# Substitutions in a nanobody designed against UPF0235 protein AJ81_00340

The target is UPF0235 protein AJ81_00340 from Thermotogaceae.

Target sequence: MARVRIKVNPGARHESIEVMGDGTIKVGVTAPAVEGKANDAVCELLAKRLSLRKSDVKIVAGKTSKLKQMELPLSLEEIYRRLNRPPESRVVK

Starting nanobody, numbered sequentially along the chain: QLQLVESGGGLVQAGGSMRLSCAASGTSDIFDMGWHRQAPGKQRELVAKIIYEKPIYDDSVKGRFTISRDNTKNTVYLQMNSLKVEDTAVYYCAARVGLWDGRLYWGQGTQVTVSS

All structures and outcomes here, whether gains, losses or no change, are computational predictions rather than measurements.

## F31->V, Y52->F and E53->R

The variant combining F31->V in CDR1 with Y52->F and E53->R in CDR2 is strongly disfavored by the calculation. In the starting nanobody, F31 rests on target G23 and Y80, Y52 lies against target helix residues L76, E77 and Y80, and E53 touches target R81. The substitutions remove a ring, delete a hydroxyl and reverse a charge, and the variant cannot be placed reliably on the target. Their separate effects are unresolved, and the starting sequence remains the working design.

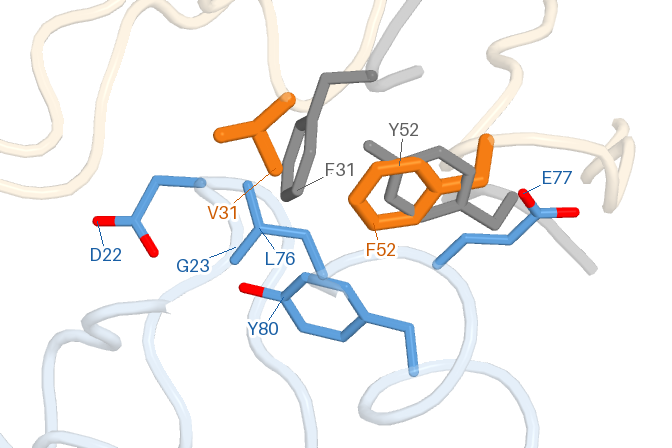
Y52->F and F31->V are shown near target D22, G23, L76, E77 and Y80, with old side chains gray, new ones orange and target residues blue. Dashes in these pictures mark polar contacts in a single prediction; the description keeps to bonds found in a majority of the models.

## I56->P

Computed binding goes down sharply with I56->P in CDR2. The isoleucine only grazes target M20 and G21, yet the proline variant has no dependable bound position. Since little contact is at stake, a likely cause is proline's effect on the nanobody itself: it restricts the backbone and removes an amide hydrogen. I56 stays.

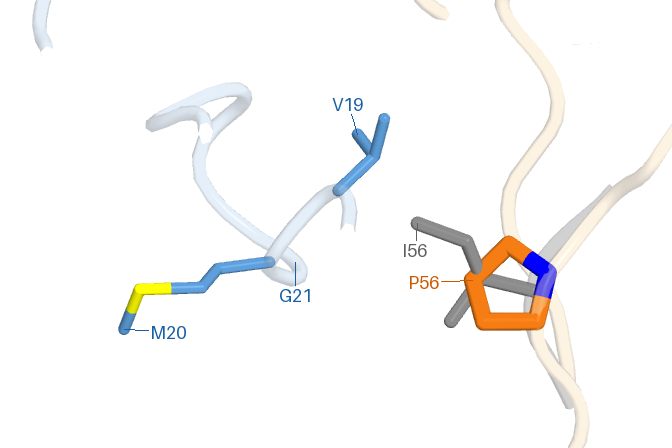
I56->P is superimposed on the earlier pose beside target V19, M20 and G21.

## Y52->V

With Y52->V, predicted affinity is much lower. Tyrosine spreads across target L76, E77 and Y80, whereas the valine variant yields no convincing complex. A short, branched side chain probably cannot cover this helical surface as a broad ring does, and the working design keeps Y52.

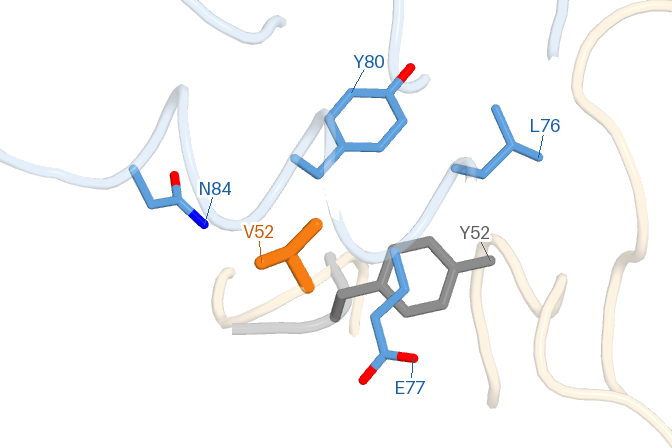
Y52->V is shown with target L76, E77, Y80 and N84.

## I56->Y, G98->S and L99->Y

The combination of I56->Y in CDR2 with G98->S and L99->Y in CDR3 is favored by the calculation. Where isoleucine makes only marginal contact, Y56 lies against target M20 and G21 and hydrogen-bonds to the backbone of target V19. Like leucine, Y99 touches target V4, R5 and L76 and has a hydrogen bond with R5. It gives up target G23 but adds both packing and a hydrogen bond with target Y80. Nanobody position 98 makes no persistent contact as either glycine or serine.

The longer reach of the tyrosines is a plausible explanation, although no single substitution can be credited. All three enter the working design.

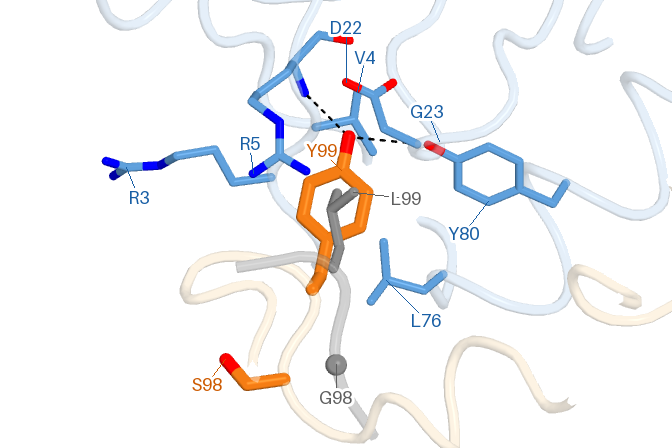
L99->Y and G98->S are shown with target R3, V4, R5, D22, G23, L76 and Y80.

## G102->P

Computed binding goes up with G102->P in CDR3. Neither residue is in sustained contact with the target. Elsewhere, nanobody R96 comes close to the similarly charged target R5, and nanobody K73 loses a salt bridge to target E77, so the contacts do not explain the gain. Replacing flexible glycine with proline may steady the loop in a useful shape. P102 is carried forward.

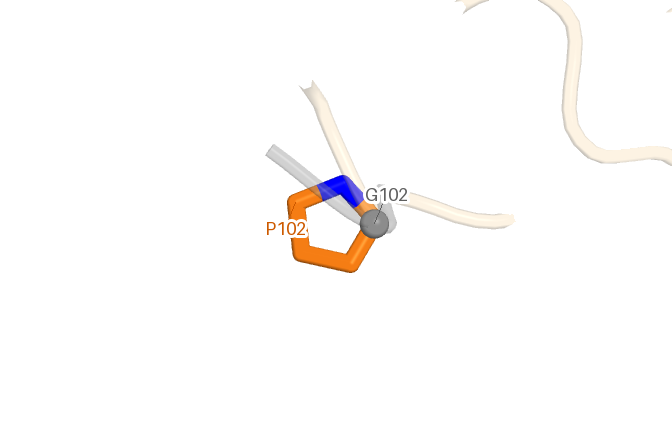
G102->P is shown with no target residue near enough to draw.

## W100->H

The calculation strongly disfavors W100->H in CDR3. Tryptophan covers target strand residues R3, V4, R5 and Q69 and hydrogen-bonds to the backbone of R3. Histidine merely brushes target R3, and the salt bridge between nanobody E53 and target R81 also disappears. The smaller, more polar ring seems unable to span this patch, and W100 is retained.

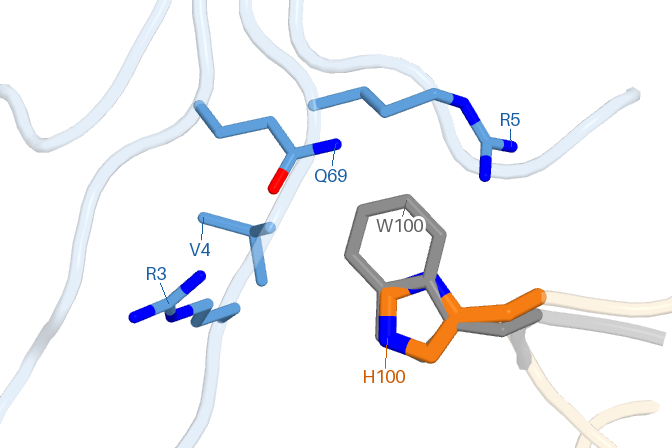
W100->H is shown against target R3, V4, R5 and Q69.

## Y99->I

Predicted affinity is essentially unchanged by Y99->I. Isoleucine touches target R5 and G23 and has a backbone hydrogen bond with R5, but it lacks the tyrosine's contacts with target V4, L76 and Y80. Meanwhile, nanobody F31 gains contact with target L76, and nanobody R96 with target D22, which may compensate. The tyrosine's hydrogen bond to target Y80 therefore appears dispensable. With no clear gain, the working design keeps Y99.

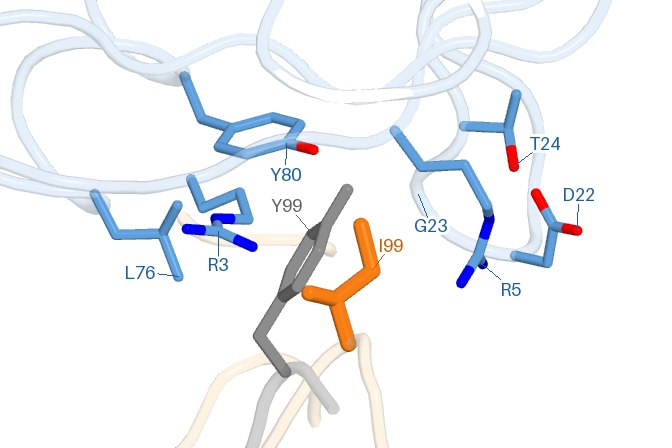
Y99->I is shown among target R3, R5, D22, G23, T24, L76 and Y80.

## W100->N

W100->N lowers computed binding greatly. In place of tryptophan's hydrogen bond and broad contact with the target strands, asparagine makes only a glancing contact with target R5. Nanobody Y56 also loses its packing on target V19 and its hydrogen bonds to the backbone of V19 and M20, while nanobody E53 gains a backbone hydrogen bond with target N84. A small polar side chain apparently cannot stand in for the large indole ring. The substitution is discarded.

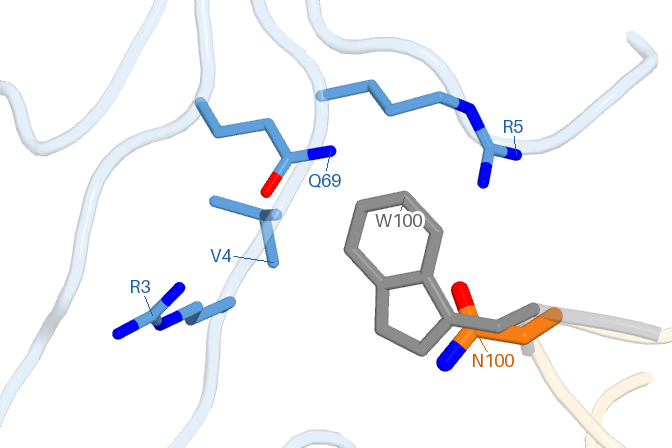
W100->N is shown beside target R3, V4, R5 and Q69.

## Y56->F

With Y56->F, predicted affinity is higher. In the working design, tyrosine lies along target V19, M20 and G21 and hydrogen-bonds to the backbone of V19 and M20. Phenylalanine covers the same stretch without those bonds.

Because only the hydroxyl differs, the ring appears to be the useful part. A hydroxyl must shed water to enter an interface, and the bonds it makes here may not repay that cost. F56 joins the working design.

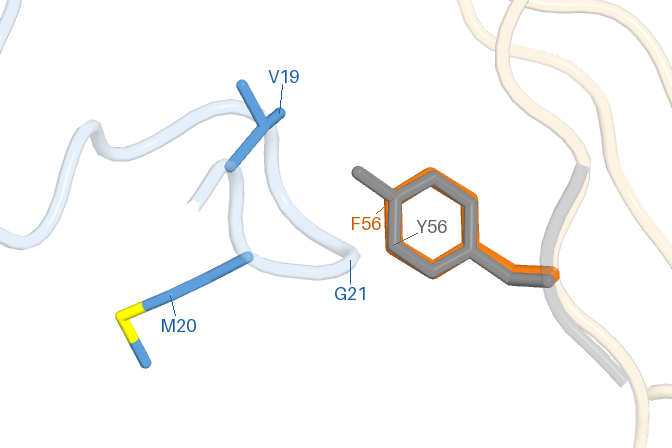
Y56->F is shown alongside target V19, M20 and G21.

## W100->I

Computed binding goes down with W100->I. Isoleucine sustains none of tryptophan's contacts with target R3, V4, R5 and Q69, and nanobody K73 now sits near another positive charge, target R81. The penalty is smaller than for histidine or asparagine, a difference the contacts do not account for. Hydrophobic character alone seems insufficient at this position, and W100 remains.

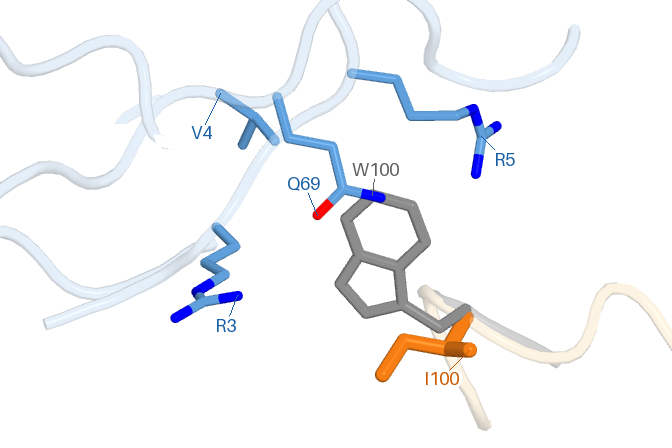
W100->I is shown with target R3, V4, R5 and Q69.

## F31->G, K54->N and R96->G

Together, F31->G, K54->N and R96->G give a far lower predicted affinity. They alter all three CDRs: F31 contacts target G23 and Y80, K54 touches target V19, and R96 hydrogen-bonds to the backbone of target D22. No trustworthy complex emerges for the variant. Removing R96 might relieve repulsion from target R5, but lost packing and the flexibility of two new glycines could outweigh that. The loss cannot be assigned to one substitution, and none is kept.

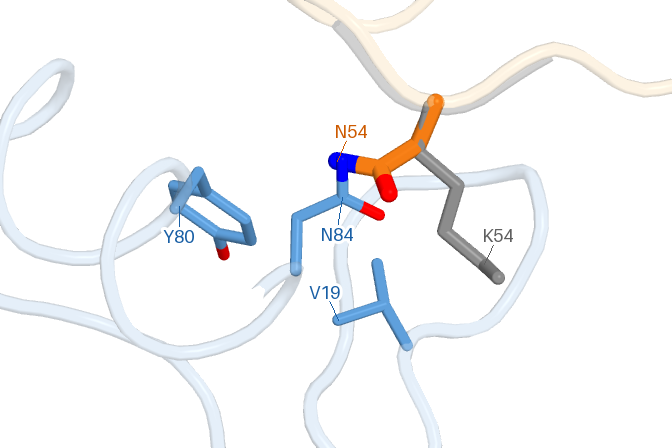
K54->N is overlaid on the earlier pose near target V19, Y80 and N84.

## F31->Y

F31->Y is heavily disfavored by the calculation. Tyrosine forms a hydrogen bond to target Y80 but loses phenylalanine's packing against target G23 and Y80. Hydrogen bonds also vanish in CDR3, from R96 to target D22, Y99 to target Y80 and W100 to target R3. Accommodating the hydroxyl may shift the nanobody enough to disturb the wider interface. The working design retains F31.

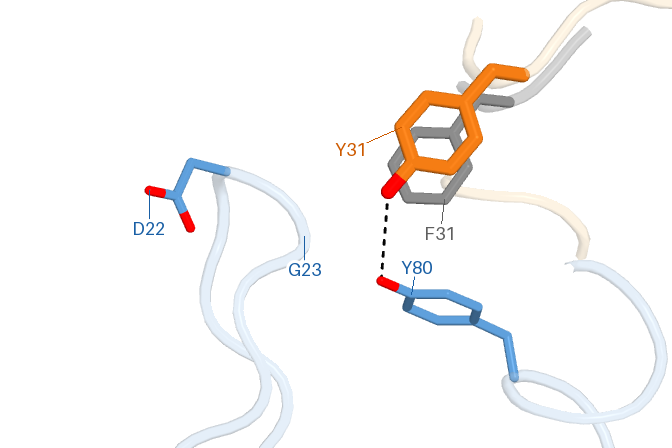
F31->Y is shown next to target D22, G23 and Y80.

## F56->R

Computed binding falls steeply with F56->R. Phenylalanine lies over target V19, M20 and G21, while the arginine variant has no well-defined binding position. A flexible, charged side chain is probably a poor match for this uncharged stretch, consistent with the preference for phenylalanine over tyrosine. F56 stays.

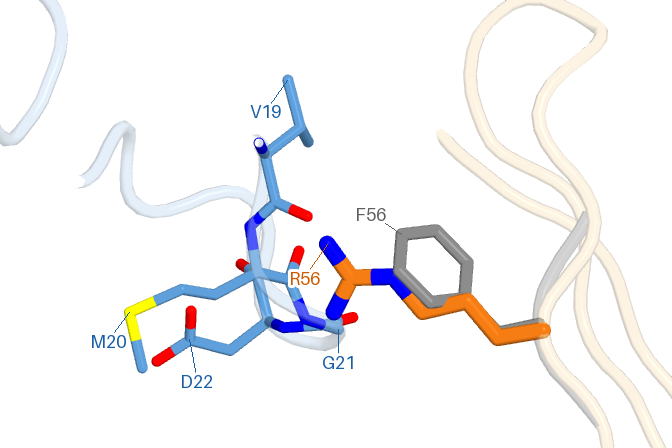
F56->R is placed on the earlier pose with target V19, M20, G21 and D22.

## K49->E

Predicted affinity is much lower after K49->E in CDR2. Lysine touches target G21 and hydrogen-bonds to its backbone, but the variant cannot be positioned with confidence. A glutamate side chain cannot donate a hydrogen bond to a backbone carbonyl, and it may also be repelled by neighboring target D22. K49 is kept.

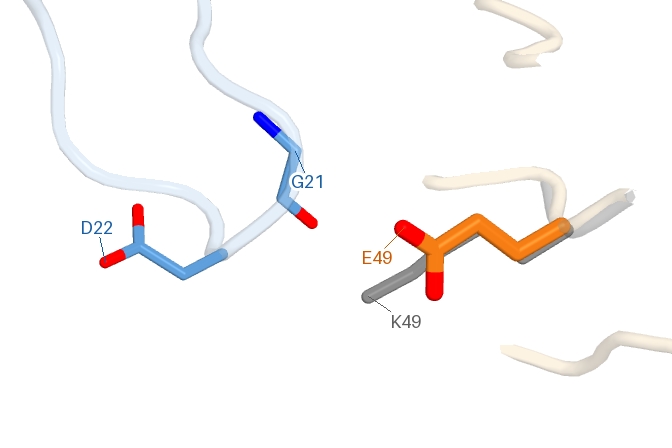
K49->E is superimposed on the earlier pose beside target G21 and D22.

## I51->L, Y52->H and F56->T

The CDR2 variant carrying I51->L, Y52->H and F56->T is strongly disfavored by the calculation. In the working design, I51 touches target Y80, Y52 covers target L76, E77 and Y80, and F56 covers target V19, M20 and G21. The variant gives no reliable bound arrangement. Exchanging two large rings for smaller, more polar groups plausibly erodes both patches, though the reshaped side chain at nanobody position 51 could also contribute. None of the three is adopted.

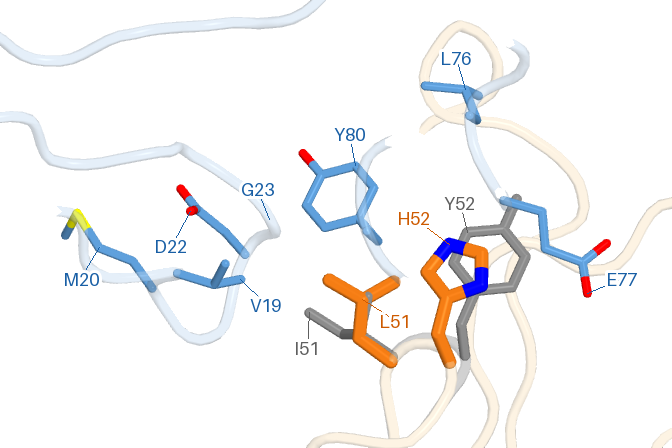
Y52->H and I51->L are overlaid on the earlier pose among target V19, M20, D22, G23, L76, E77 and Y80.

## Y52->F, E53->T and W100->F

With Y52->F, E53->T and W100->F, computed binding goes down. F52 preserves the contacts with target L76, E77 and Y80. T53 hydrogen-bonds to target N84, whereas glutamate only skims target R81 and N84. F100 still touches target R3, R5 and Q69, but loses V4 and the hydrogen bond to the R3 backbone. Those losses offer a plausible cause, although this variant does not isolate them. The working design is unchanged.

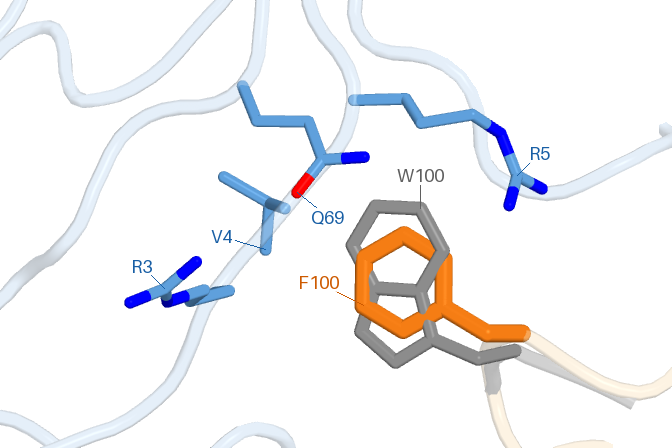
W100->F is shown against target R3, V4, R5 and Q69.

## The resulting design and what the target prefers

The best design carries I56->F, G98->S, L99->Y and G102->P relative to the start. Its predicted affinity is much higher, and its interface is modelled with moderate confidence.

Final sequence: QLQLVESGGGLVQAGGSMRLSCAASGTSDIFDMGWHRQAPGKQRELVAKIIYEKPFYDDSVKGRFTISRDNTKNTVYLQMNSLKVEDTAVYYCAARVSYWDPRLYWGQGTQVTVSS

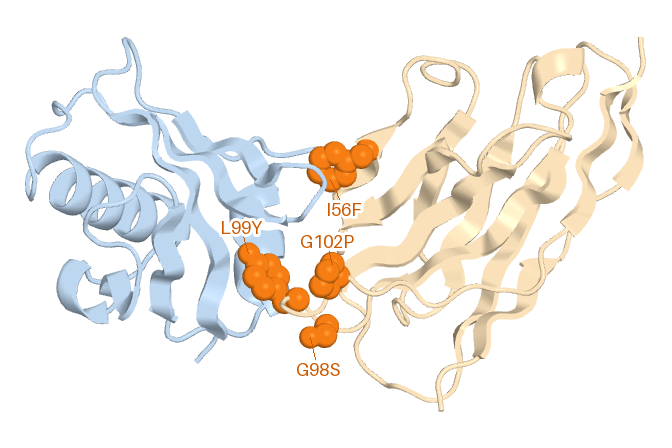
The whole final complex is shown with the target pale blue, the nanobody pale orange and side chains that differ from the start as orange spheres.

The predictions favor aromatic rings at four nanobody positions. W100 covers the target strands at R3 to R5 and Q69, F56 covers target V19 to G21, Y52 lies on the target helix at L76, E77 and Y80, and F31 meets target G23 and Y80. Phenylalanine is preferred to tyrosine at nanobody positions 31 and 56, even though tyrosine forms hydrogen bonds at both.

Around these rings, the calculation favors nanobody K49, which bonds to the backbone of target G21, and proline at nanobody position 102, outside the contact surface. Nanobody position 99 accepts tyrosine or isoleucine about equally. Nanobody I51, K54 and R96 also touch the target, but their individual importance is untested. The changes to avoid in the nanobody, according to the predictions, are smaller side chains at 100, valine at 52, an added hydroxyl at 31, proline or arginine at 56, and charge reversal at 49.